Designing an antibody Fv against a Thermoproteaceae zinc finger protein

The target is a Zn finger protein from Thermoproteaceae: MPRCSVCGRDVNVAKIAYVRGSVFVCDDCFPQYYVKEVCRVVQRRLRGENPVACIYCKYKKICDEHVSKTLKSLA

The starting Fv, numbered sequentially along each chain: VH: QVQLVQSGAEVKKPGASVKVSCKAFGYTFTDDFIHWVRQAPGQGLEWVGWINPKSGETNYAQKFQGRVTMTRDTSISTAYMELSRLRSDDTAVYYCARGPTPIFFPGALDYWGQGTMVTVSS VL: DIQMTQSPSSVSASVGDRVTIACRASQSIDDLLNWYQQRPGKAPQLLIYAASNLQSGVPSRFSGSGSGTDFTLTINSLQPEDFATYYCQQADLHPLTFGGGTKLEIK

Modelled complex:
């Protein structure tokens, strides 16, 4: 039974949201994991750009929080 | 039929504020963004910003940040744009336009209001 | 901001002519480019979205092409109602930006 690479809990296969090599991420952890580790557009936001496509993103609220926190920590 | 109907022309003095309304018909108002675009006489189009009618979230062009406020009243399917500290170079036709949310054509403006002329003169 | 450069700024043509209007972005915007027609005294109308897709109700004599930085609007067999100003607009980054426009006049 695979373990979530983020929270460490055993994961039912039906509850795996993401797999890459030996990395397994459960439904609960995936929104944060996607924004931080998978999305290739967030780096444009961190560089100060504002892509139009992001207004349609399923994880926009979590992404906004991540960008805000990251930019504050760099100030 | 989708239609956006705007309030009438305004004449203002420098330093005043103006508030333009845009009433939506023929679709679910909260499903799509409302953009504001202006056009000075004889000039091209300039994007002012958008509002998401569902959440009230806004995004303004930097040029207008601090002078523009976009709001909406979902009970009457109406969006508003208020521009403060008016200058003569704010004289323009102000359009509202619908920005549909379908993933495959983000940022297109498919239906436009008729425009509201705002004249700023001494 | 992404700057959009249109050329020519104006063109004179006759009914039945073929006209080509160019639009260039200051950086790659993939296919995220829209075209609008504005008749005198009227609001703009969407013609083409995502570089090459005709909006519903737009005549097939209009076509768009390009990707990256260079885009073209083509009008085949001009009609009297086509004499208007045409704008391109990029949809990759905020702020949304428009080209300066191309005025198409009757010869």
């Amino acid at each position: 039974m695979p373990r979530c690479s983020v929270c460490g809990r055993d994961v039912n296969v039906a509850k795996i949201a993401y797999v890459r090599g030996s990395v397994f991420v459960c439904d609960d952890c995936f929104p944060q994991y996607y924004v931080k580790e998978v999305c290739r557009v967030v780096q444009r936001r961190l560089r100060g750009e504002n892509p139009v496509a992001c207004i349609y993103c399923k994880y926009k609220k979590i992404c906004d929080e991540h960008v805000s926190k990251t930019l504050k920590s760099l100030a | 039929q989708v239609q956006l109907v705007q309030s009438g022309a305004e004449v203002k003095k420098p330093g005043a504020s103006v508030k333009v309304s845009c009433k939506a018909f023929g679709y679910t108002f909260t499903d799509d963004f409302i953009h504001w675009v202006r056009q000075a006489p004889g000039q091209g189009l300039e994007w002012v910003g958008w509002i998401n009618p569902k959440s009230g979230e806004t995004n303004y062009a930097q040029k207008f940040q601090g002078r523009v406020t976009m709001t909406r009243d979902t009970s009457i399917s109406t969006a508003y744009m208020e521009l403060s500290r008016l200058r003569s170079d704010d004289t323009a036709v102000y359009y509202c336009a619908r920005g549909p949310t379908p993933i495959f054509f983000p940022g297109a403006l498919d239906y436009w209001g008729q425009g509201t002329m705002v004249t700023v003169s001494s | 901001d992404i700057q959009m450069t249109q050329s020519p700024s104006s063109v004179s043509a006759s009914v039945g002519d073929r006209v080509t209007i160019a639009c260039r972005a200051s950086q790659s915007i993939d296919d995220l480019l829209n075209w609008y027609q504005q008749r005198p005294g009227k609001a703009p109308q969407l013609l083409i979205y995502a570089a090459s897709n005709l909006q519903s109700g737009v005549p097939s004599r209009f076509s768009g092409s390009g990707s990256g930085t260079d885009f073209t609007l083509t009008i085949n067999s001009l009609q009297p109602e086509d004499f208007a100003t045409y704008y391109c607009q990029q949809a990759d980054l905020h702020p949304l930006t428009f080209g300066g426009g191309t005025k198409l006049e009757i010869k």

All structures and binding outcomes here are computed predictions, untested by experiment.

1. Does heavy-chain T101N help, hurt or do neither? It is predicted to be neutral, so the starting design remains the running best. The threonine in CDR-H3 rests against target Y56, whereas asparagine finds no lasting partner. Heavy-chain P100 and P106 also lose their hold on that tyrosine while P102 moves against it, which suggests that the loop has more than one way to meet the ring.

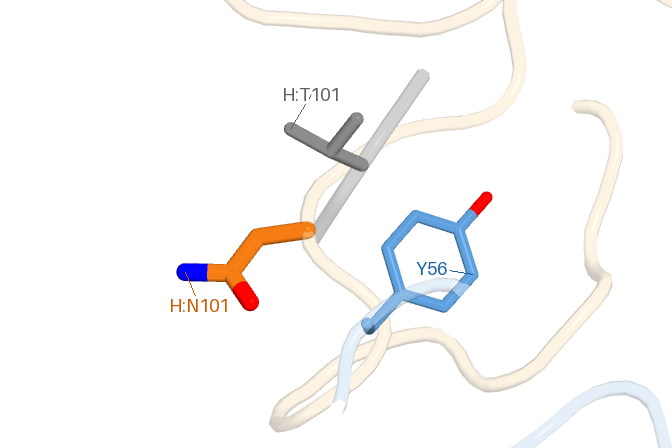
Heavy-chain T101N near target Y56, with the old side chain gray, the new one orange and the target blue. The close-ups each come from a single predicted structure, whose polar contacts are dashed; some don't hold up in repeat predictions, and the text doesn't count them.

2. Is there any binding penalty or bonus from heavy-chain W50Y/G107W? A penalty is predicted, and both changes are dropped. Beforehand, heavy-chain W50 lies against target I55, and G107 grazes target V52 and Y56. The variant cannot be placed reliably on the target. A smaller ring at 50 or crowding at 107 could be responsible, but the two cannot be separated.

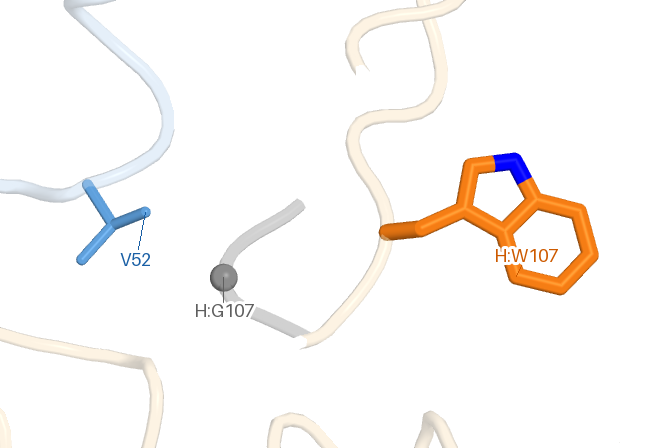
Heavy-chain G107W near target V52, with the variant superimposed on the earlier design's pose.

3. Is binding increased, decreased or unchanged by light-chain H94W? Predicted binding is increased, and this becomes the running best. The histidine in CDR-L3 contacts target N50 and V52. Tryptophan keeps those contacts and the backbone-to-backbone hydrogen bond with N50, gives up a side-chain hydrogen bond to that residue, and reaches target I55. Covering more nonpolar surface probably outweighs the lost bond.

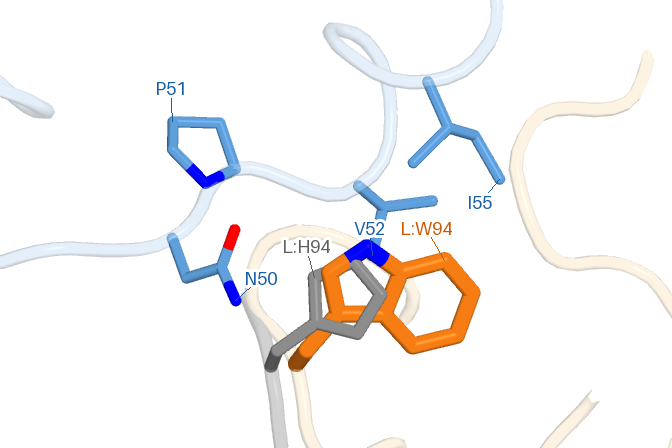
Light-chain H94W beside target N50, P51, V52 and I55.

4. If the running best acquires heavy-chain T101N/F104E, which way does binding move? It is expected to stay flat, and neither change is kept. Heavy-chain P102 again takes over from residue 101 against target Y56. Neither phenylalanine nor glutamate at heavy-chain 104 engages the target steadily, which may be why a new charge is tolerated there.

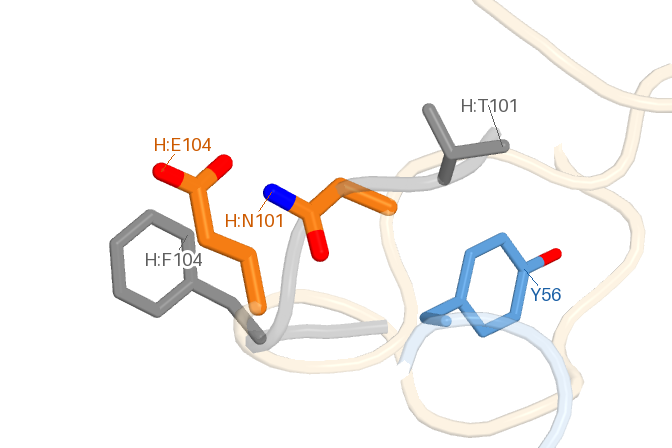
Heavy-chain T101N/F104E with target Y56.

5. Does heavy-chain F33Y/T101N alter recognition of the target? No, predicted recognition is about the same, and the running best stands. In CDR-H1, tyrosine preserves the phenylalanine's contact with target I55 and adds a hydrogen bond to its backbone. Heavy-chain N101 here leans on target Y56, as threonine does. The new bond may only repay the cost of taking a hydroxyl out of water.

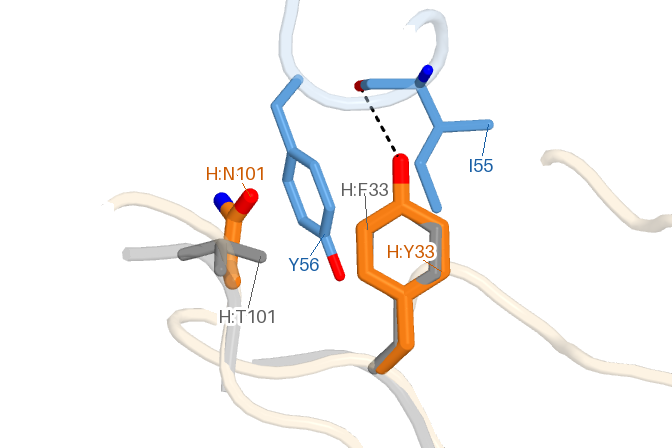
Heavy-chain F33Y/T101N with target I55 and Y56.

6. How does light-chain L32Y/W94F rate: helpful, harmful or neutral? It is neutral in the prediction and is not carried forward. Light-chain 32 has no stable contact before or after, and phenylalanine at 94 meets target N50, V52 and I55 as tryptophan does. Elsewhere, heavy-chain N59 gains a hydrogen bond to target N50, and light-chain L93 settles against target R44. Heavy-chain E57 approaches target D64, however, and repulsion between these acids may offset the gains.

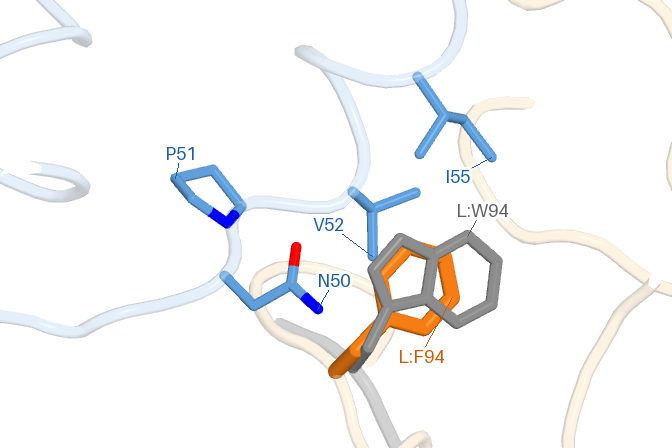
Light-chain W94F beside target N50, P51, V52 and I55.

7. Does heavy-chain F33E bring any binding penalty or bonus? It brings a predicted penalty, so phenylalanine stays. Glutamate touches and hydrogen-bonds to target Y56, but the ring's contact with target I55 is gone. A charged group is probably a poor substitute beside this nonpolar side chain, even when it finds a hydrogen-bond partner.

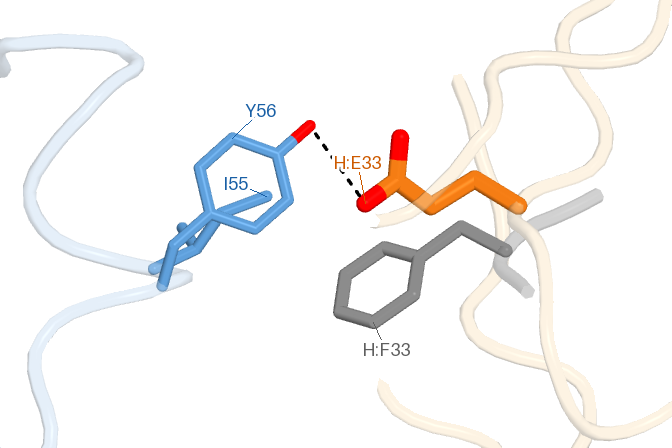
Heavy-chain F33E with target I55 and Y56.

8. Does heavy-chain P102S/F105M leave binding increased, decreased or unchanged? Computed binding is increased, and both changes join light-chain H94W in the running best. Neither old residue holds the target steadily, and the new ones only brush target Y56. Their neighbours shift more: heavy-chain I103 now presses on the tyrosine and the G107 backbone hydrogen-bonds to it, while T101 draws back. CDR-H3 seems to settle differently, perhaps because removing a proline frees the backbone, though neither change can be credited alone.

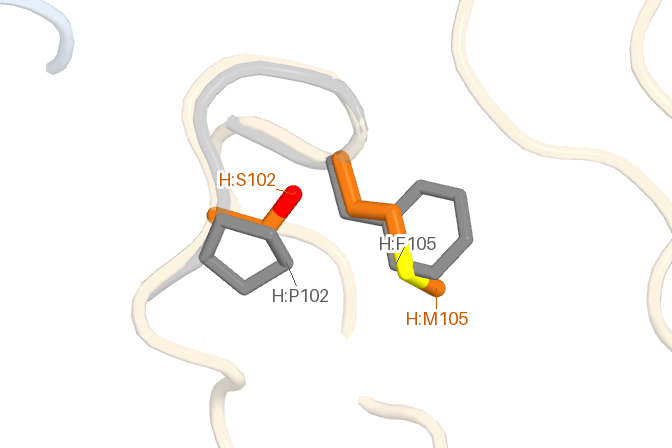
Heavy-chain P102S/F105M, with no target residue near enough to be drawn.

9. Where would binding go if the running best took heavy-chain F33Y alone? Probably nowhere: the prediction stays level, and the change is set aside. Both rings lie against target I55, and this time the hydroxyl makes no hydrogen bond to the target. Compared with glutamate in variant 7, this suggests that the ring is the useful part.

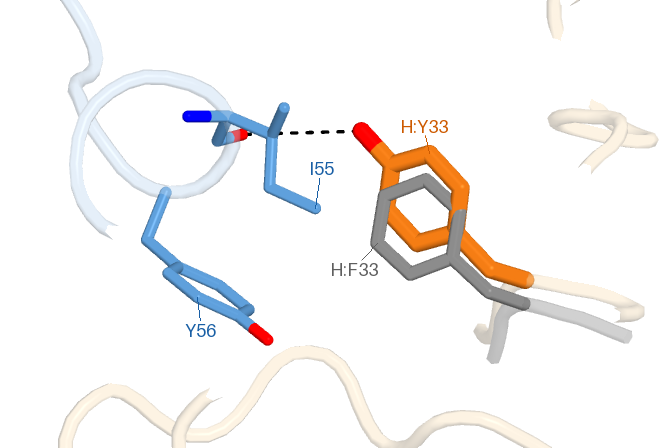
Heavy-chain F33Y with target I55 and Y56.

10. Does light-chain L93N affect recognition of the target? Yes, modelled recognition is compromised, and leucine is retained. Leucine sits against target E49 and P51, while asparagine trades these for contact with target N50 and a hydrogen bond to its backbone. Nonpolar packing along this target loop appears to be worth more than the added polar bond.

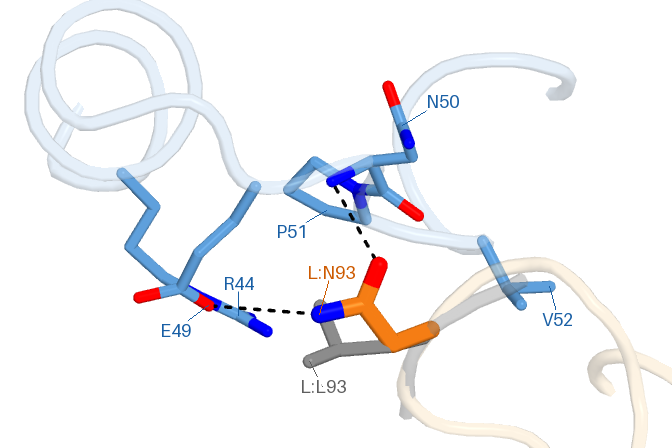
Light-chain L93N among target R44, E49, N50, P51 and V52.

11. Is light-chain D92A/L96D helpful, harmful or neutral? It is predicted to hurt greatly and is discarded. Light-chain D92 forms a salt bridge with target R44 and a backbone-to-backbone hydrogen bond with target V52, which light-chain L96 lightly touches. The variant has no trustworthy bound arrangement to inspect. Alanine cannot make the salt bridge, and aspartate at 96 would bring charge near a valine, so either may contribute.

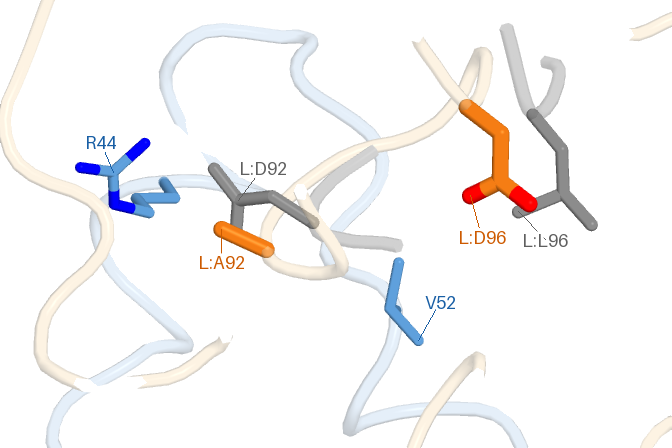
Light-chain D92A/L96D with target R44 and V52.

12. Any binding penalty or bonus from light-chain Q27Y/D92W? The computed penalty is large, and the running best is unchanged. Light-chain Q27 only skims target R44 and E49, whereas tyrosine hydrogen-bonds to E49. Tryptophan at light-chain 92 keeps the backbone bond to target V52 and lies against R44, but offers the arginine no opposite charge. The missing salt bridge is the likeliest cause, although this pair does not isolate it.

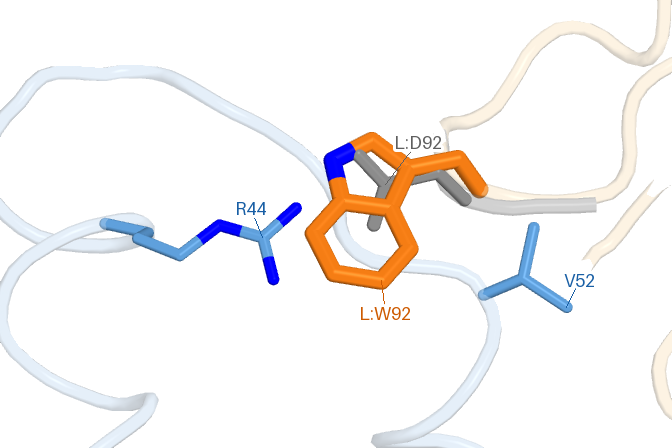
Light-chain D92W with target R44 and V52.

13. With heavy-chain P106F and light-chain D92M, is binding increased, decreased or unchanged? It is sharply decreased in the prediction, and neither change is kept. Heavy-chain P106 hardly reaches target Y56, while phenylalanine packs against it and target A53. Methionine at light-chain 92 retains the backbone bond to target V52 but replaces the salt bridge to target R44 with simple packing. Light-chain Q27 and S28 gain hydrogen bonds to that arginine, and heavy-chain T101 returns to target Y56 as heavy-chain G107 loses its bond there. Variants 11 to 13 all lose the aspartate, which points to its charge, though each carries a second change.

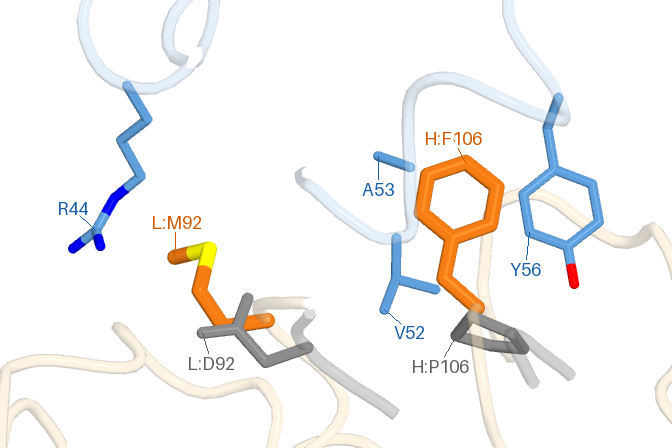
Light-chain D92M and heavy-chain P106F with target R44, V52, A53 and Y56.

14. Suppose the running best acquires heavy-chain I103L: which way does binding move? It is predicted to hold steady, so isoleucine stays. Both side chains rest against target Y56. They are equal in size and both nonpolar, and this contact appears indifferent to where the side chain branches.

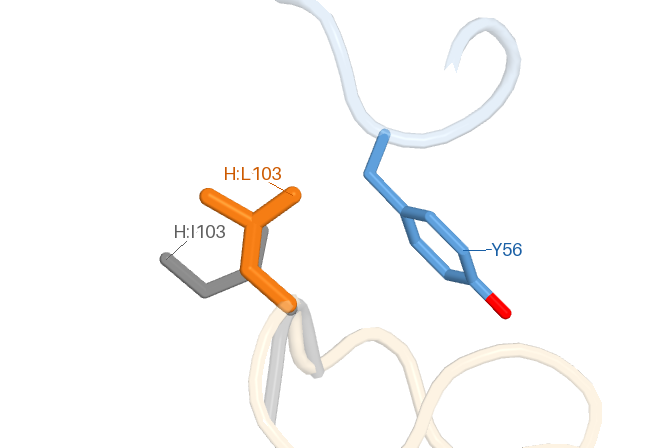
Heavy-chain I103L beside target Y56.

15. Do heavy-chain T101N and light-chain W94F together alter recognition? Yes, predicted recognition improves, and the pair enters the running best. Heavy-chain 101 goes from grazing target Y56 to grazing both I55 and Y56, and light-chain F94 keeps the tryptophan's contacts with target N50, V52 and I55. Heavy-chain F33 now also reaches target Y56 and heavy-chain N59 hydrogen-bonds to target N50, although heavy-chain E57 nears the like-charged target D64. Both changes appear in earlier neutral variants, so the gain may depend on their pairing or on the altered CDR-H3. The contacts do not settle which.

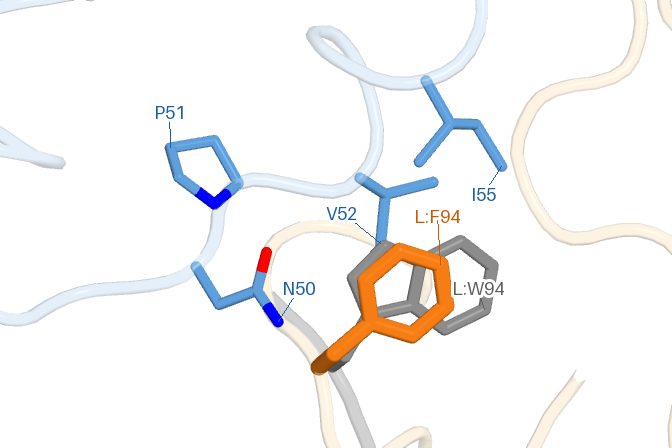
Light-chain W94F with target N50, P51, V52 and I55.

16. Does heavy-chain P100V with light-chain F94L help, hurt or do neither? It hurts predicted binding and is left behind. Heavy-chain 100 has only a glancing contact with target Y56 either way. Leucine at light-chain 94 keeps the backbone bond and the same three target neighbours, but heavy-chain N59 loses its hydrogen bond to target N50. Leucine may fill the site less well than a ring, or losing this proline may unsettle CDR-H3.

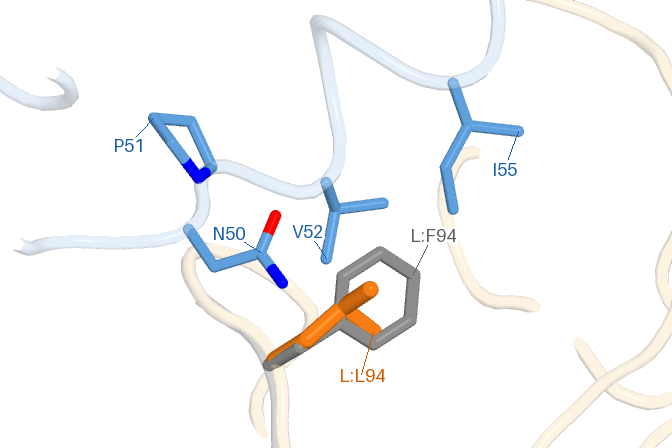
Light-chain F94L beside target N50, P51, V52 and I55.

17. Is there a binding penalty or bonus from heavy-chain F33Y/G107K? There is a modelled penalty, and the running best stands. Heavy-chain Y33 stays on target I55 and bonds to its backbone but leaves target Y56. Lysine lies against Y56 in place of the glycine's backbone hydrogen bond, and heavy-chain I103 loses that ring as heavy-chain P100 gains a backbone bond to it. Since F33Y alone is neutral in variant 9, a bulky lysine disturbing the loop is the likelier cause.

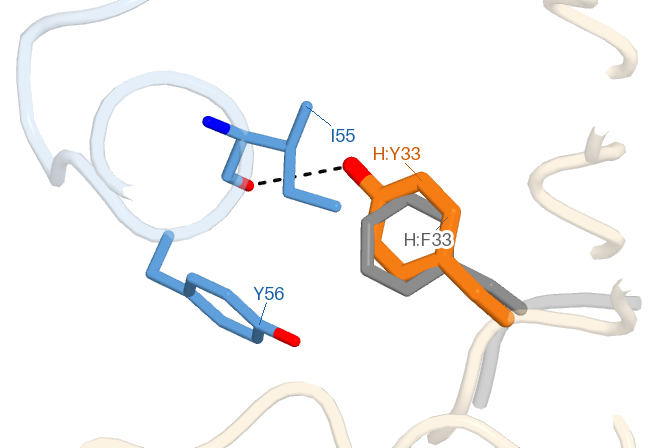
Heavy-chain F33Y near target I55 and Y56.

The best design overall is variant 15, which differs from the start by heavy-chain T101N/P102S/F105M and light-chain H94F. Its predicted binding is far better than the starting design's, and its interface is modelled with moderate confidence.

Its sequence is: VH: QVQLVQSGAEVKKPGASVKVSCKAFGYTFTDDFIHWVRQAPGQGLEWVGWINPKSGETNYAQKFQGRVTMTRDTSISTAYMELSRLRSDDTAVYYCARGPNSIFMPGALDYWGQGTMVTVSS VL: DIQMTQSPSSVSASVGDRVTIACRASQSIDDLLNWYQQRPGKAPQLLIYAASNLQSGVPSRFSGSGSGTDFTLTINSLQPEDFATYYCQQADLFPLTFGGGTKLEIK

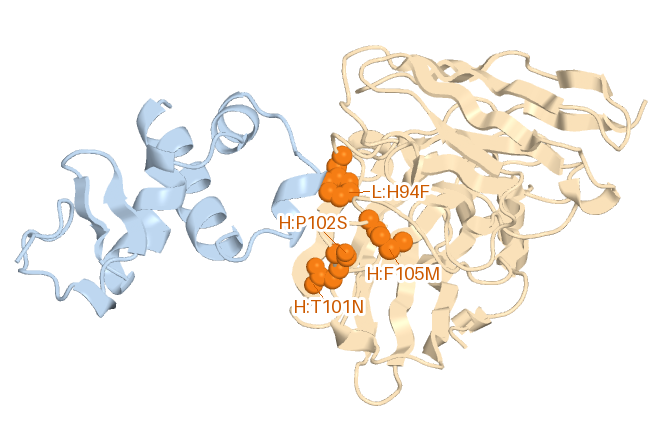
The whole final complex, with the target pale blue, the binder pale orange and the side chains that differ from the start as orange spheres.

What does this target want from a binder? In CDR-L3, the predictions favor aspartate at light-chain 92 to pair with target R44, and nonpolar leucine at 93 against target R44, E49 and P51. At light-chain 94 they favor a hydrophobic aromatic ring spanning target N50, V52 and I55. Backbone hydrogen bonds from light-chain 92 and 94 tie this loop to the target.

On the heavy chain, they favor aromatic rings at 33 and 50 against target I55, with isoleucine or leucine at 103 and glycine at 107 meeting target Y56. Heavy-chain S102 and M105, as a pair, seem to support that arrangement indirectly. Heavy-chain E57 adds a salt bridge to target K60, and heavy-chain N59 a hydrogen bond to target N50, though no variant changes either.

The predictions go most strongly against variants lacking light-chain D92, and they also disfavor those with a bulky residue at heavy-chain 107, although both lessons come from paired changes. Single changes at heavy-chain 33 and light-chain 93 argue against giving up nonpolar packing to gain a hydrogen bond.